# Nanobody design against a PilZ domain-containing protein

The target is a PilZ domain-containing protein from Myxococcia.

Target sequence: MPIRKEKWTLLQVPVTLEASRATHRLASIFVSPGGVFVPGSLVLEAGQPVVVRFAVDGRAIVAHTEVRRALSLDEAAARGVDPSTAGVELRLVRMEGDGSQVLAEHIRKVIMESGGPDG

Starting nanobody, numbered sequentially: QVQLVESGGGLVQPGGSLRLSCAASGFTLSNYEMSWVRQAPGEGFEWVSSITSGGTIYDGDSAKGRFTTSRDDAKNTLYLQMSNLQPEDTGVYYCATLKYLGFGYYEVSWGQGTQVTVSS

Here is the predicted structure of the unmutated complex.
């Protein structure tokens, strides 16, 4: 089975991350079937709950997540992995509203574009 | 090692019914969104339906009103109950899933497919 790099979908919308006692405002996030990726220097602890808020087509979406992994640029270099993978990966716990459909559409697109069982 | 094995295809007359199964091994099926996808001869892939880890079902246009997706967690098996089948439903039916591996990596798993032929 070939292992492939995550096909993140960029959502260029205002995003609020509510993490413990801090709120982070972002201009975009990346989404996948497994959750949310926030590239860059944000520091969060593994297991920490994070609420992600944004809107798609004027509809509010609230994703309840937890920090799955945090990888700093220094850690990426030490592991020999692409620096663009540095950031915080949030595992999706549950979605409010229509967020599940947005993710389902993303999953469908990735599967359909993978070229089938021989691809 | 992840495997998906479809079964239950065959030849039926128009208006007939079939139940397809997709047996999963090497992972827990209910932790992932599972999809049914079909391919008619000489055509591209067409999404049929999906079931989320939470059990929510999304149907494509071809499935609405005729096909029912379900899963049996104890058997680690996904099902597609098809009814009122028509010649345009002829094709190979696959189950597939996207497995997020972390660190920006993923794996798409497909079964081998099962042939559904509606009499022409």
């Amino acid at each position: 089975m070939p292992i492939r790099k995550e096909k993140w979908t960029l959502l260029q919308v205002p995003v609020t991350l509510e993490a413990s006692r801090a709120t982070h405002r972002l201009a975009s996030i990346f989404v996948s079937p497994g959750g949310v990726f926030v590239p860059g220097s944000l520091v969060l602890e593994a297991g920490q709950p994070v609420v992600v808020r944004f809107a798609v087509d004027g509809r509010a979406i609230v994703a309840h997540t937890e920090v799955r992994r945090a990888l700093s640029l220094d850690e990426a270099a030490a592991r020999g992995v692409d620096p663009s993978t540095a950031g915080v990966e949030l595992r999706l716990v549950r979605m409010e509203g229509d967020g599940s459909q947005v993710l389902a559409e993303h999953i469908r697109k990735v599967i359909m574009e993978s070229g089938g069982p021989d691809g | 090692q992840v495997q998906l094995v479809e079964s239950g295809g065959g030849l039926v007359q128009p208006g007939g019914s079939l139940r397809l199964s997709c047996a999963a091994s090497g992972f827990t099926l209910s932790n992932y969104e599972m999809s049914w996808v079909r391919q008619a001869p000489g055509e591209g892939f067409e999404w049929v339906s999906s079931i989320t880890s939470g059990g929510t079902i999304y149907d494509g246009d071809s499935a609405k009103g005729r096909f029912t997706t379900s899963r049996d967690d104890a058997k680690n098996t996904l099902y597609l109950q098809m009814s009122n089948l028509q010649p345009e439903d002829t094709g190979v039916y696959y189950c597939a899933t996207l497995k997020y591996l972390g660190f920006g990596y993923y794996e798409v798993s497909w079964g081998q497919g099962t042939q559904v032929t509606v009499s022409s």

Nothing here is measured; every structure and outcome is a computed prediction.

## 1. Y58→L, T97→N, F103→I

Carrying Y58→L, T97→N and F103→I, our first candidate is predicted to attach less firmly than the baseline, currently the starting design. In CDR2, Y58 hydrogen-bonds to the target's Q101 backbone, which leucine's side chain cannot do. In CDR3, F103 rests against target R69, while T97 only grazes I111. No reliable pose emerges, so we cannot assign blame.

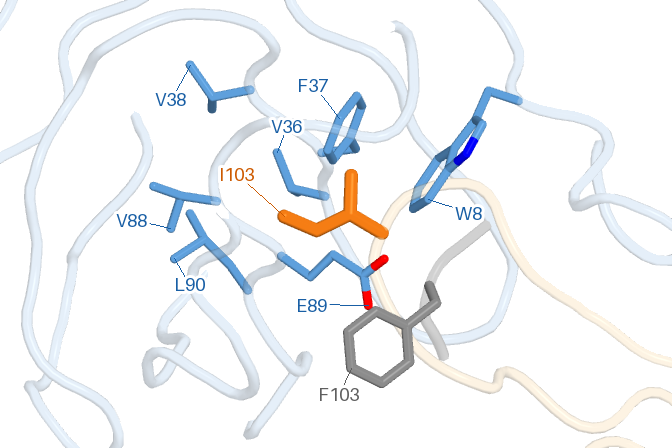
F103→I overlaid on the earlier pose near target W8, F37 and E89, with the old side chain gray, the new orange and the target blue. Here and below, any dashes link polar atoms that lie close in one sampled model; the text counts only contacts that most of the models share.

## 2. Y58→S, L98→M, G102→R

Here Y58→S, L98→M and G102→R lower predicted binding. Serine gives up the ring lying against target Q101 and A104, methionine alters a hydrophobic contact with I107 and V110, and arginine may bring positive charge near R68. The pose is uncertain, so these are only suspects.

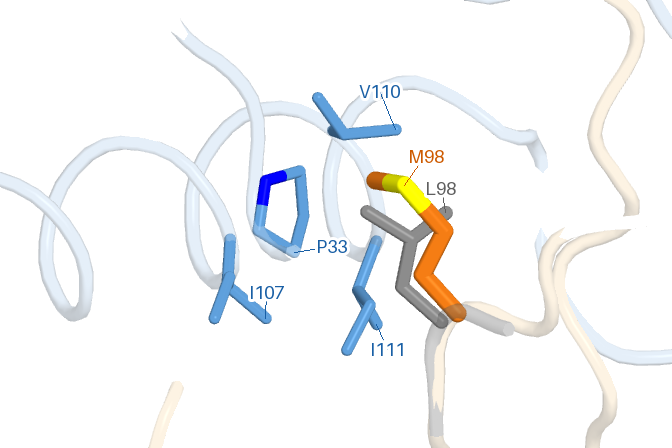
L98→M overlaid near target I107 and V110.

## 3. Y100→M, G104→A

With Y100→M and G104→A, this binder is expected to grip worse, and its placement is unclear. Look at what Y100 does: its ring touches target E6, W8, G34 and R68, and it hydrogen-bonds to E89. Methionine offers neither ring nor hydroxyl.

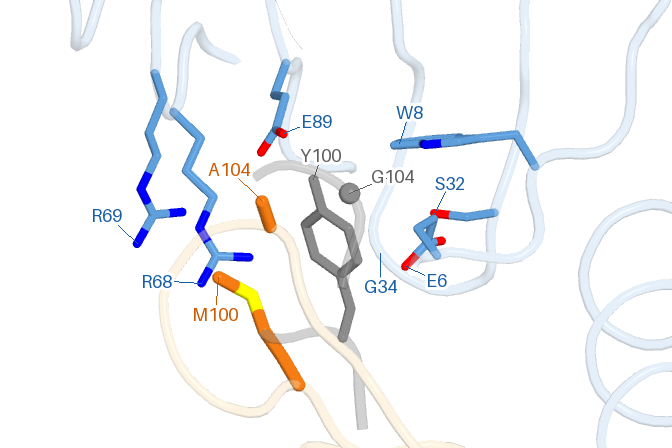
Y100→M and G104→A overlaid near target E6, W8 and E89.

## 4. G102→Q, V108→I, S109→L

Once G102→Q, V108→I and S109→L are in place, the binder is predicted to bind more loosely. V108 sits against target I111 and S114; the other two hardly reach the target. Without a dependable pose, the contacts leave this unexplained.

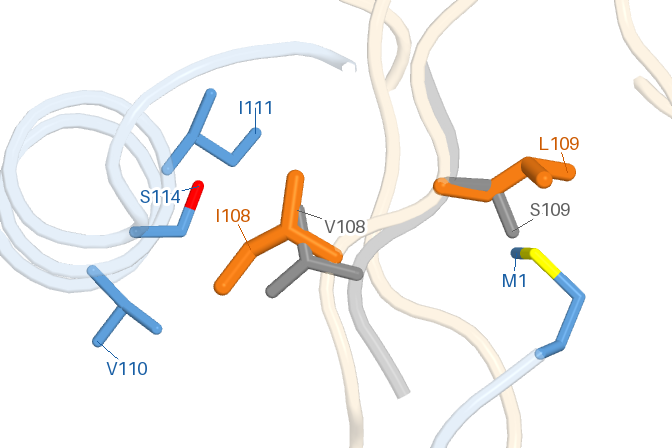
V108→I and S109→L overlaid near target M1, I111 and S114.

## 5. F103→L, G104→F, Y105→G

For F103→L, G104→F and Y105→G, predicted binding deteriorates versus the baseline. We get no trustworthy pose, but Y105 had lain along the target's I3–K5 strand. Glycine removes that side chain and probably loosens the loop.

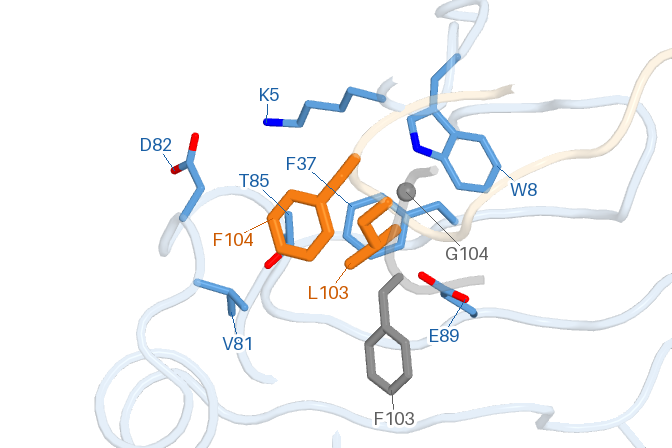
F103→L and G104→F overlaid near target W8, F37 and E89.

## 6. Y100→K, G104→Q

I expect from the modelling that Y100→K and G104→Q weaken binding. The pose is unresolved, though lysine would replace a well-packed ring with a positive charge near target R68.

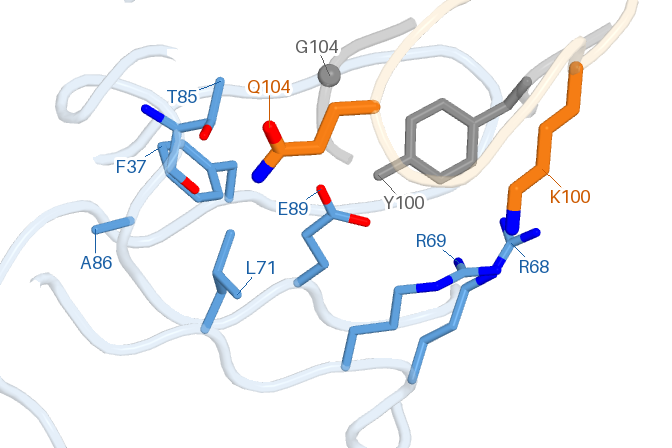
Y100→K and G104→Q overlaid near target R68, R69 and E89.

## 7. Y100→F, G104→F, Y106→I

Carrying Y100→F, G104→F and Y106→I, the binder is predicted to attach less firmly, with no convincing pose. Phenylalanine at 100 lacks the hydroxyl that could bond to target E89. Y106, spanning target R4–E6 and V110, also shrinks, so either loss might matter.

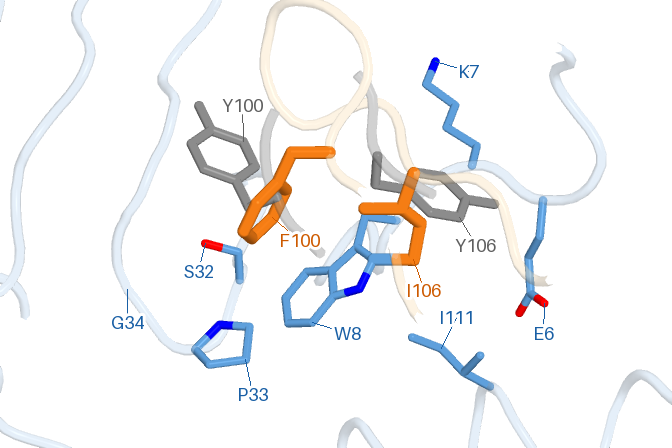
Y100→F and Y106→I near target E6, W8 and I111.

## 8. L98→D, F103→G, E107→H

Here L98→D, F103→G and E107→H reduce predicted binding. Aspartate puts charge where leucine met the target's hydrophobic I107 and V110, glycine removes a ring, and histidine changes a contact with M1. With the pose in doubt, we cannot separate these effects.

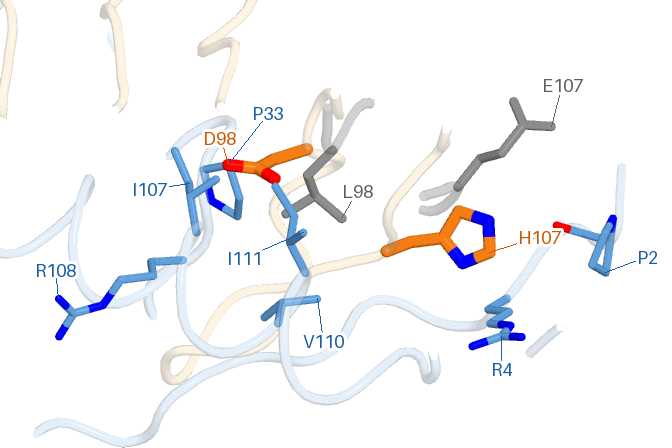
L98→D and E107→H overlaid near target R4, I107 and V110.

## 9. G104→F, Y106→N

With G104→F and Y106→N, the predicted grip is about the same, and we keep the baseline. The binder repositions. Residue 104 gives up backbone bonds to target E6 and E89, while N106 bonds to the L10 backbone instead of R4. New contacts from F103 to target F30 and S84 may compensate.

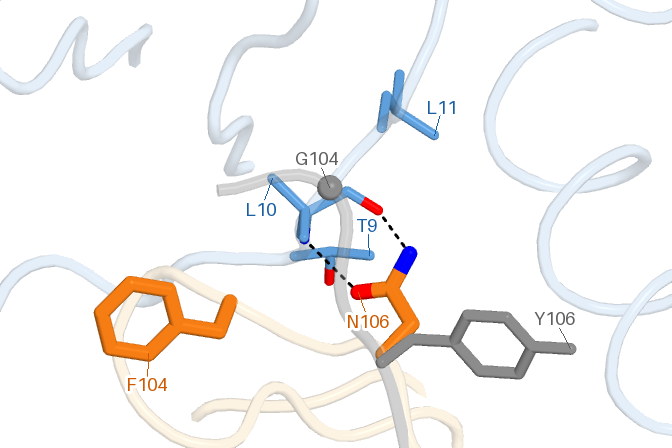
Y106→N and G104→F near target T9–L11, with the old binder overlaid on the new pose.

## 10. K99→R, G104→P

Once K99→R and G104→P are introduced, the binder is expected to bind as before, so neither is kept. Residue 99 makes no lasting target contact either way. Proline retains the backbone bond to target E6 and touches K5, but lacks the amide hydrogen, and the bond to E89 disappears.

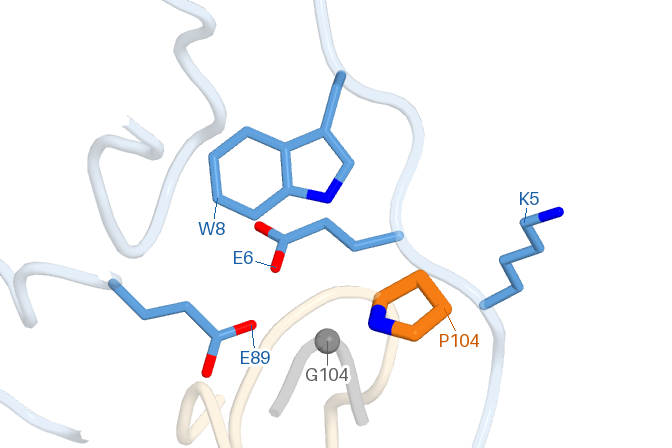
G104→P near target K5, E6 and E89.

## 11. Y58→F, G104→L

For Y58→F and G104→L, predicted binding holds steady, and the baseline stays. In a shifted pose, F58 loses its hydrogen bond to target Q101 but reaches E105 and R108, and L104 pairs with the K7 backbone instead of E6. The binder's E33 gains a salt bridge to target R108, perhaps offsetting the losses.

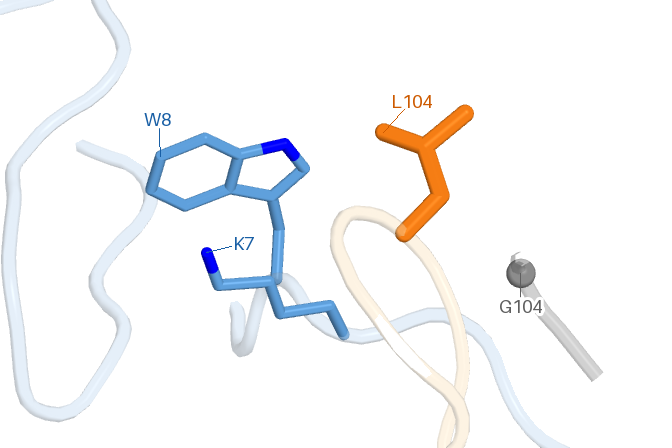
G104→L near target K7 and W8, with the old binder overlaid on the new pose.

## 12. K99→R, G104→P, V108→I

My reading of the prediction is that K99→R, G104→P and V108→I strengthen binding, giving us a new baseline. Only I108 distinguishes this from candidate 10, so it earns the credit in this background. Its extra carbon reaches target V110 as well as I111 and S114, plausibly improving hydrophobic packing. The binder's F103 also picks up target W8.

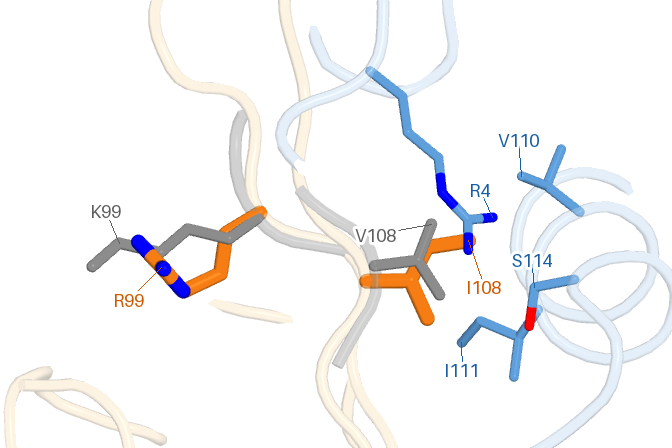
V108→I and K99→R, with target V110, I111 and S114.

## 13. Y58→F, L98→Y, P104→R

Carrying Y58→F, L98→Y and P104→R, the binder is predicted to attach far less firmly, with no settled pose. Y58's hydrogen bonds to target S100 and Q101 are at stake, though candidate 11 tolerated phenylalanine. Tyrosine may crowd target V110 and I111, and arginine may repel K5.

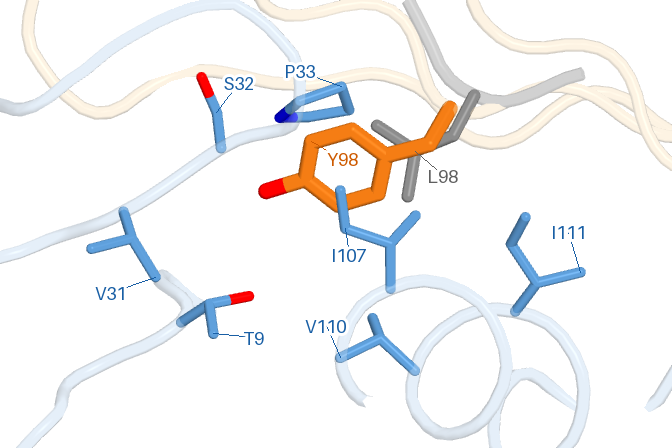
L98→Y near target P33, V110 and I111.

## 14. S35→D, A96→S, F103→Y

Here S35→D, A96→S and F103→Y sharply lower predicted binding. All add polarity near hydrophobic target residues: the first two beside I111, the third against W8 and F37. Burying polar groups could be costly, although the pose is too uncertain to say.

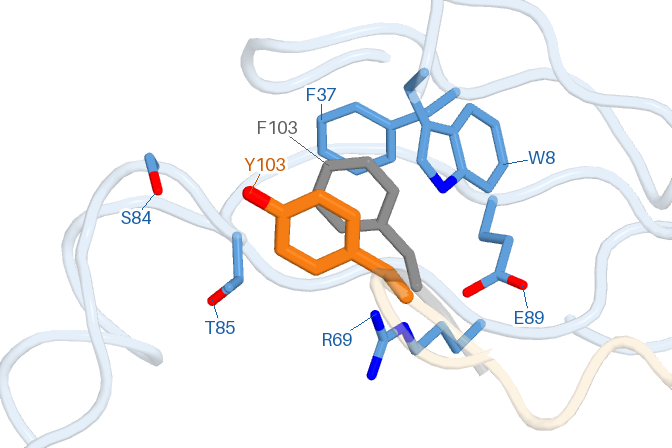
F103→Y overlaid near target W8, F37 and T85.

## 15. Y105→R, I108→V

With Y105→R and I108→V, the expected grip is far worse, and no clear pose remains. Valine alone would simply restore candidate 10, which has a pose. That points to arginine, which replaces a ring lying on target I3 and K5 with a charge facing a basic strand.

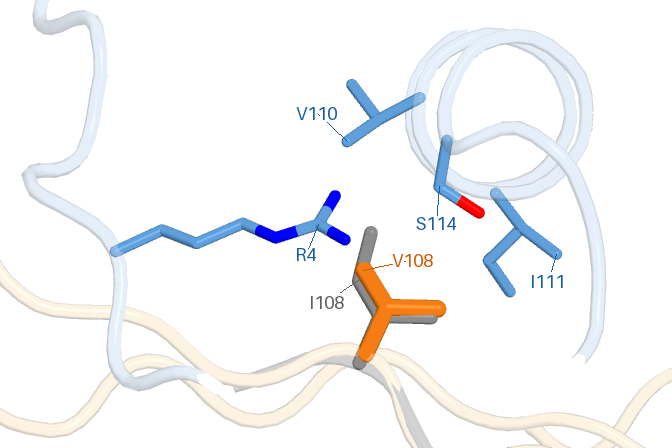
I108→V overlaid near target V110, I111 and S114.

## 16. Y58→S, F103→R

Once Y58→S and F103→R are made, the binder is predicted to bind much more loosely. We cannot place it reliably, but two rings are gone: one against target Q101 and A104, the other among W8, F37 and T85. Arginine might also repel target R69.

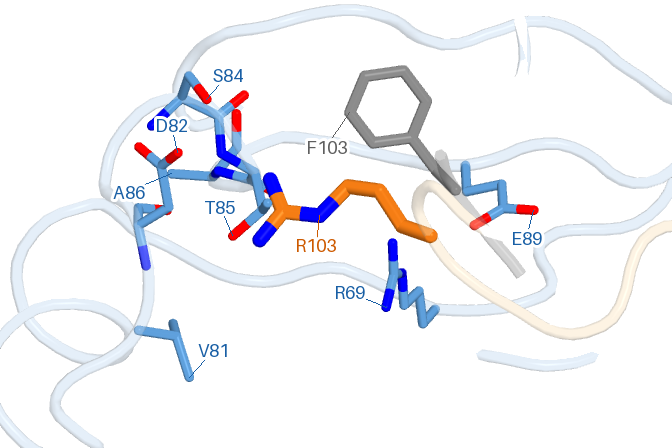
F103→R overlaid near target R69, T85 and E89.

## 17. S53→N, Y100→I, Y105→E

For S53→N, Y100→I and Y105→E, predicted binding deteriorates steeply, with an unreliable pose. S53 in CDR2 only brushes the target. The likelier losses are the tyrosines, one on target E6, P33 and G34, the other on I3 and K5.

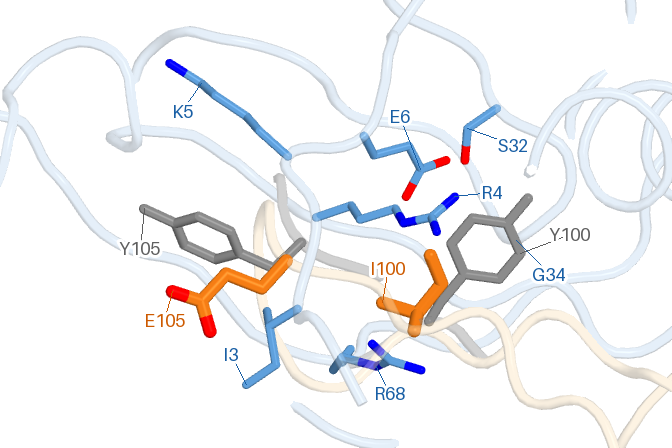
Y100→I and Y105→E overlaid near target I3, K5 and E6.

## 18. Y106→L, I108→K

The modelling leads me to expect that Y106→L and I108→K greatly strengthen binding, and both enter the baseline. Notice how CDR3 slides by two residues along the target's strand. K108 takes over the backbone bond to target R4, L106 pairs with E6, and P104 with W8.

Lysine leaves isoleucine's hydrophobic contacts to form a salt bridge with target E6 and hydrogen bonds to the I111 and G115 backbones. Leucine settles against target W8 and S32, and the binder's E33 gains a salt bridge to target R108. The new alignment probably explains the gain, but neither replacement is tested alone.

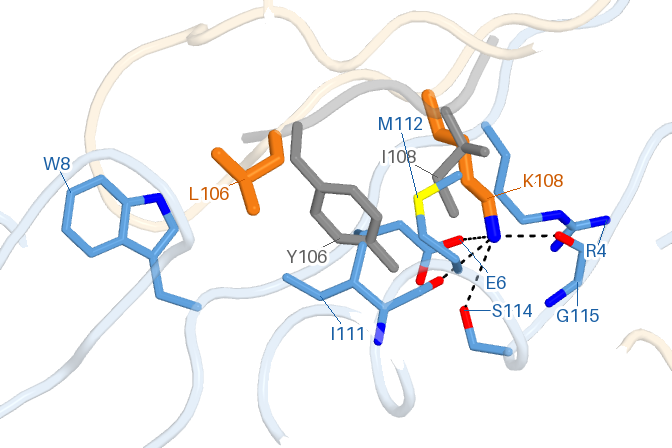
I108→K and Y106→L near target R4, E6, W8 and G115.

## 19. Y100→R, F103→M, P104→Y

Carrying Y100→R, F103→M and P104→Y, the binder is predicted to attach far less firmly, so the baseline stands. The pose moves, and R100 holds no stable contact where tyrosine bonded to target R68 and E89. M103 keeps only W8 from the pocket phenylalanine filled, and Y104 touches W8 but loses the backbone bond.

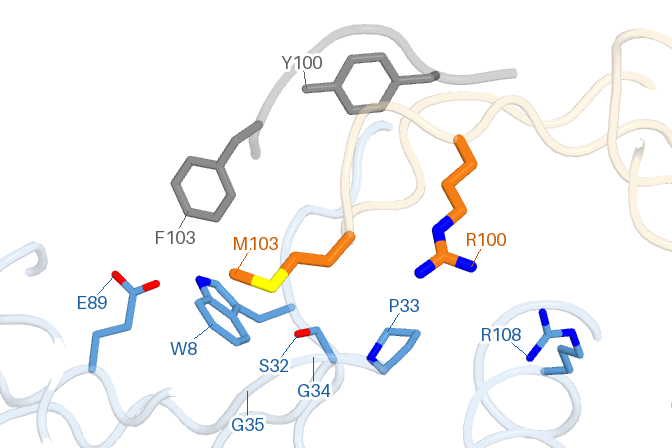
F103→M and Y100→R near target W8 and E89, with the old binder overlaid on the new pose.

## What this target wants

Candidate 18 is best overall, carrying K99→R, G104→P, Y106→L and V108→K. Its predicted binding is far better than the start's, with moderate confidence in the interface.

Final sequence: QVQLVESGGGLVQPGGSLRLSCAASGFTLSNYEMSWVRQAPGEGFEWVSSITSGGTIYDGDSAKGRFTTSRDDAKNTLYLQMSNLQPEDTGVYYCATLRYLGFPYLEKSWGQGTQVTVSS

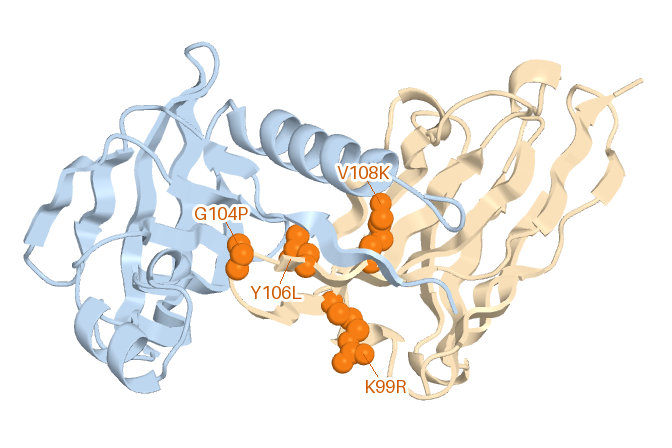
The final complex, with the target pale blue, the binder pale orange and changed side chains as orange spheres.

The predictions favor a CDR3 that pairs with the target's N-terminal strand through the backbones of binder positions 104, 106, 108 and 110. Leucine at 106 suits target W8, and lysine at 108 complements E6. Position 104 tolerates several side chains, depending on its neighbours.

They also favor three aromatic anchors: Y100 bonding to target R68 and E89, F103 among W8, F30 and F37, and Y105 along K5 and K7. Against the target's helix and tail, the binder's V37, F45 and W47 supply hydrophobic surface, Y58 contributes a ring, and E33 and K64 pair with R108 and E105, respectively.

The predictions discourage replacing those three anchors or adding polar groups at hydrophobic contacts such as binder position 98. Every such candidate fares worse, though each carries other replacements too.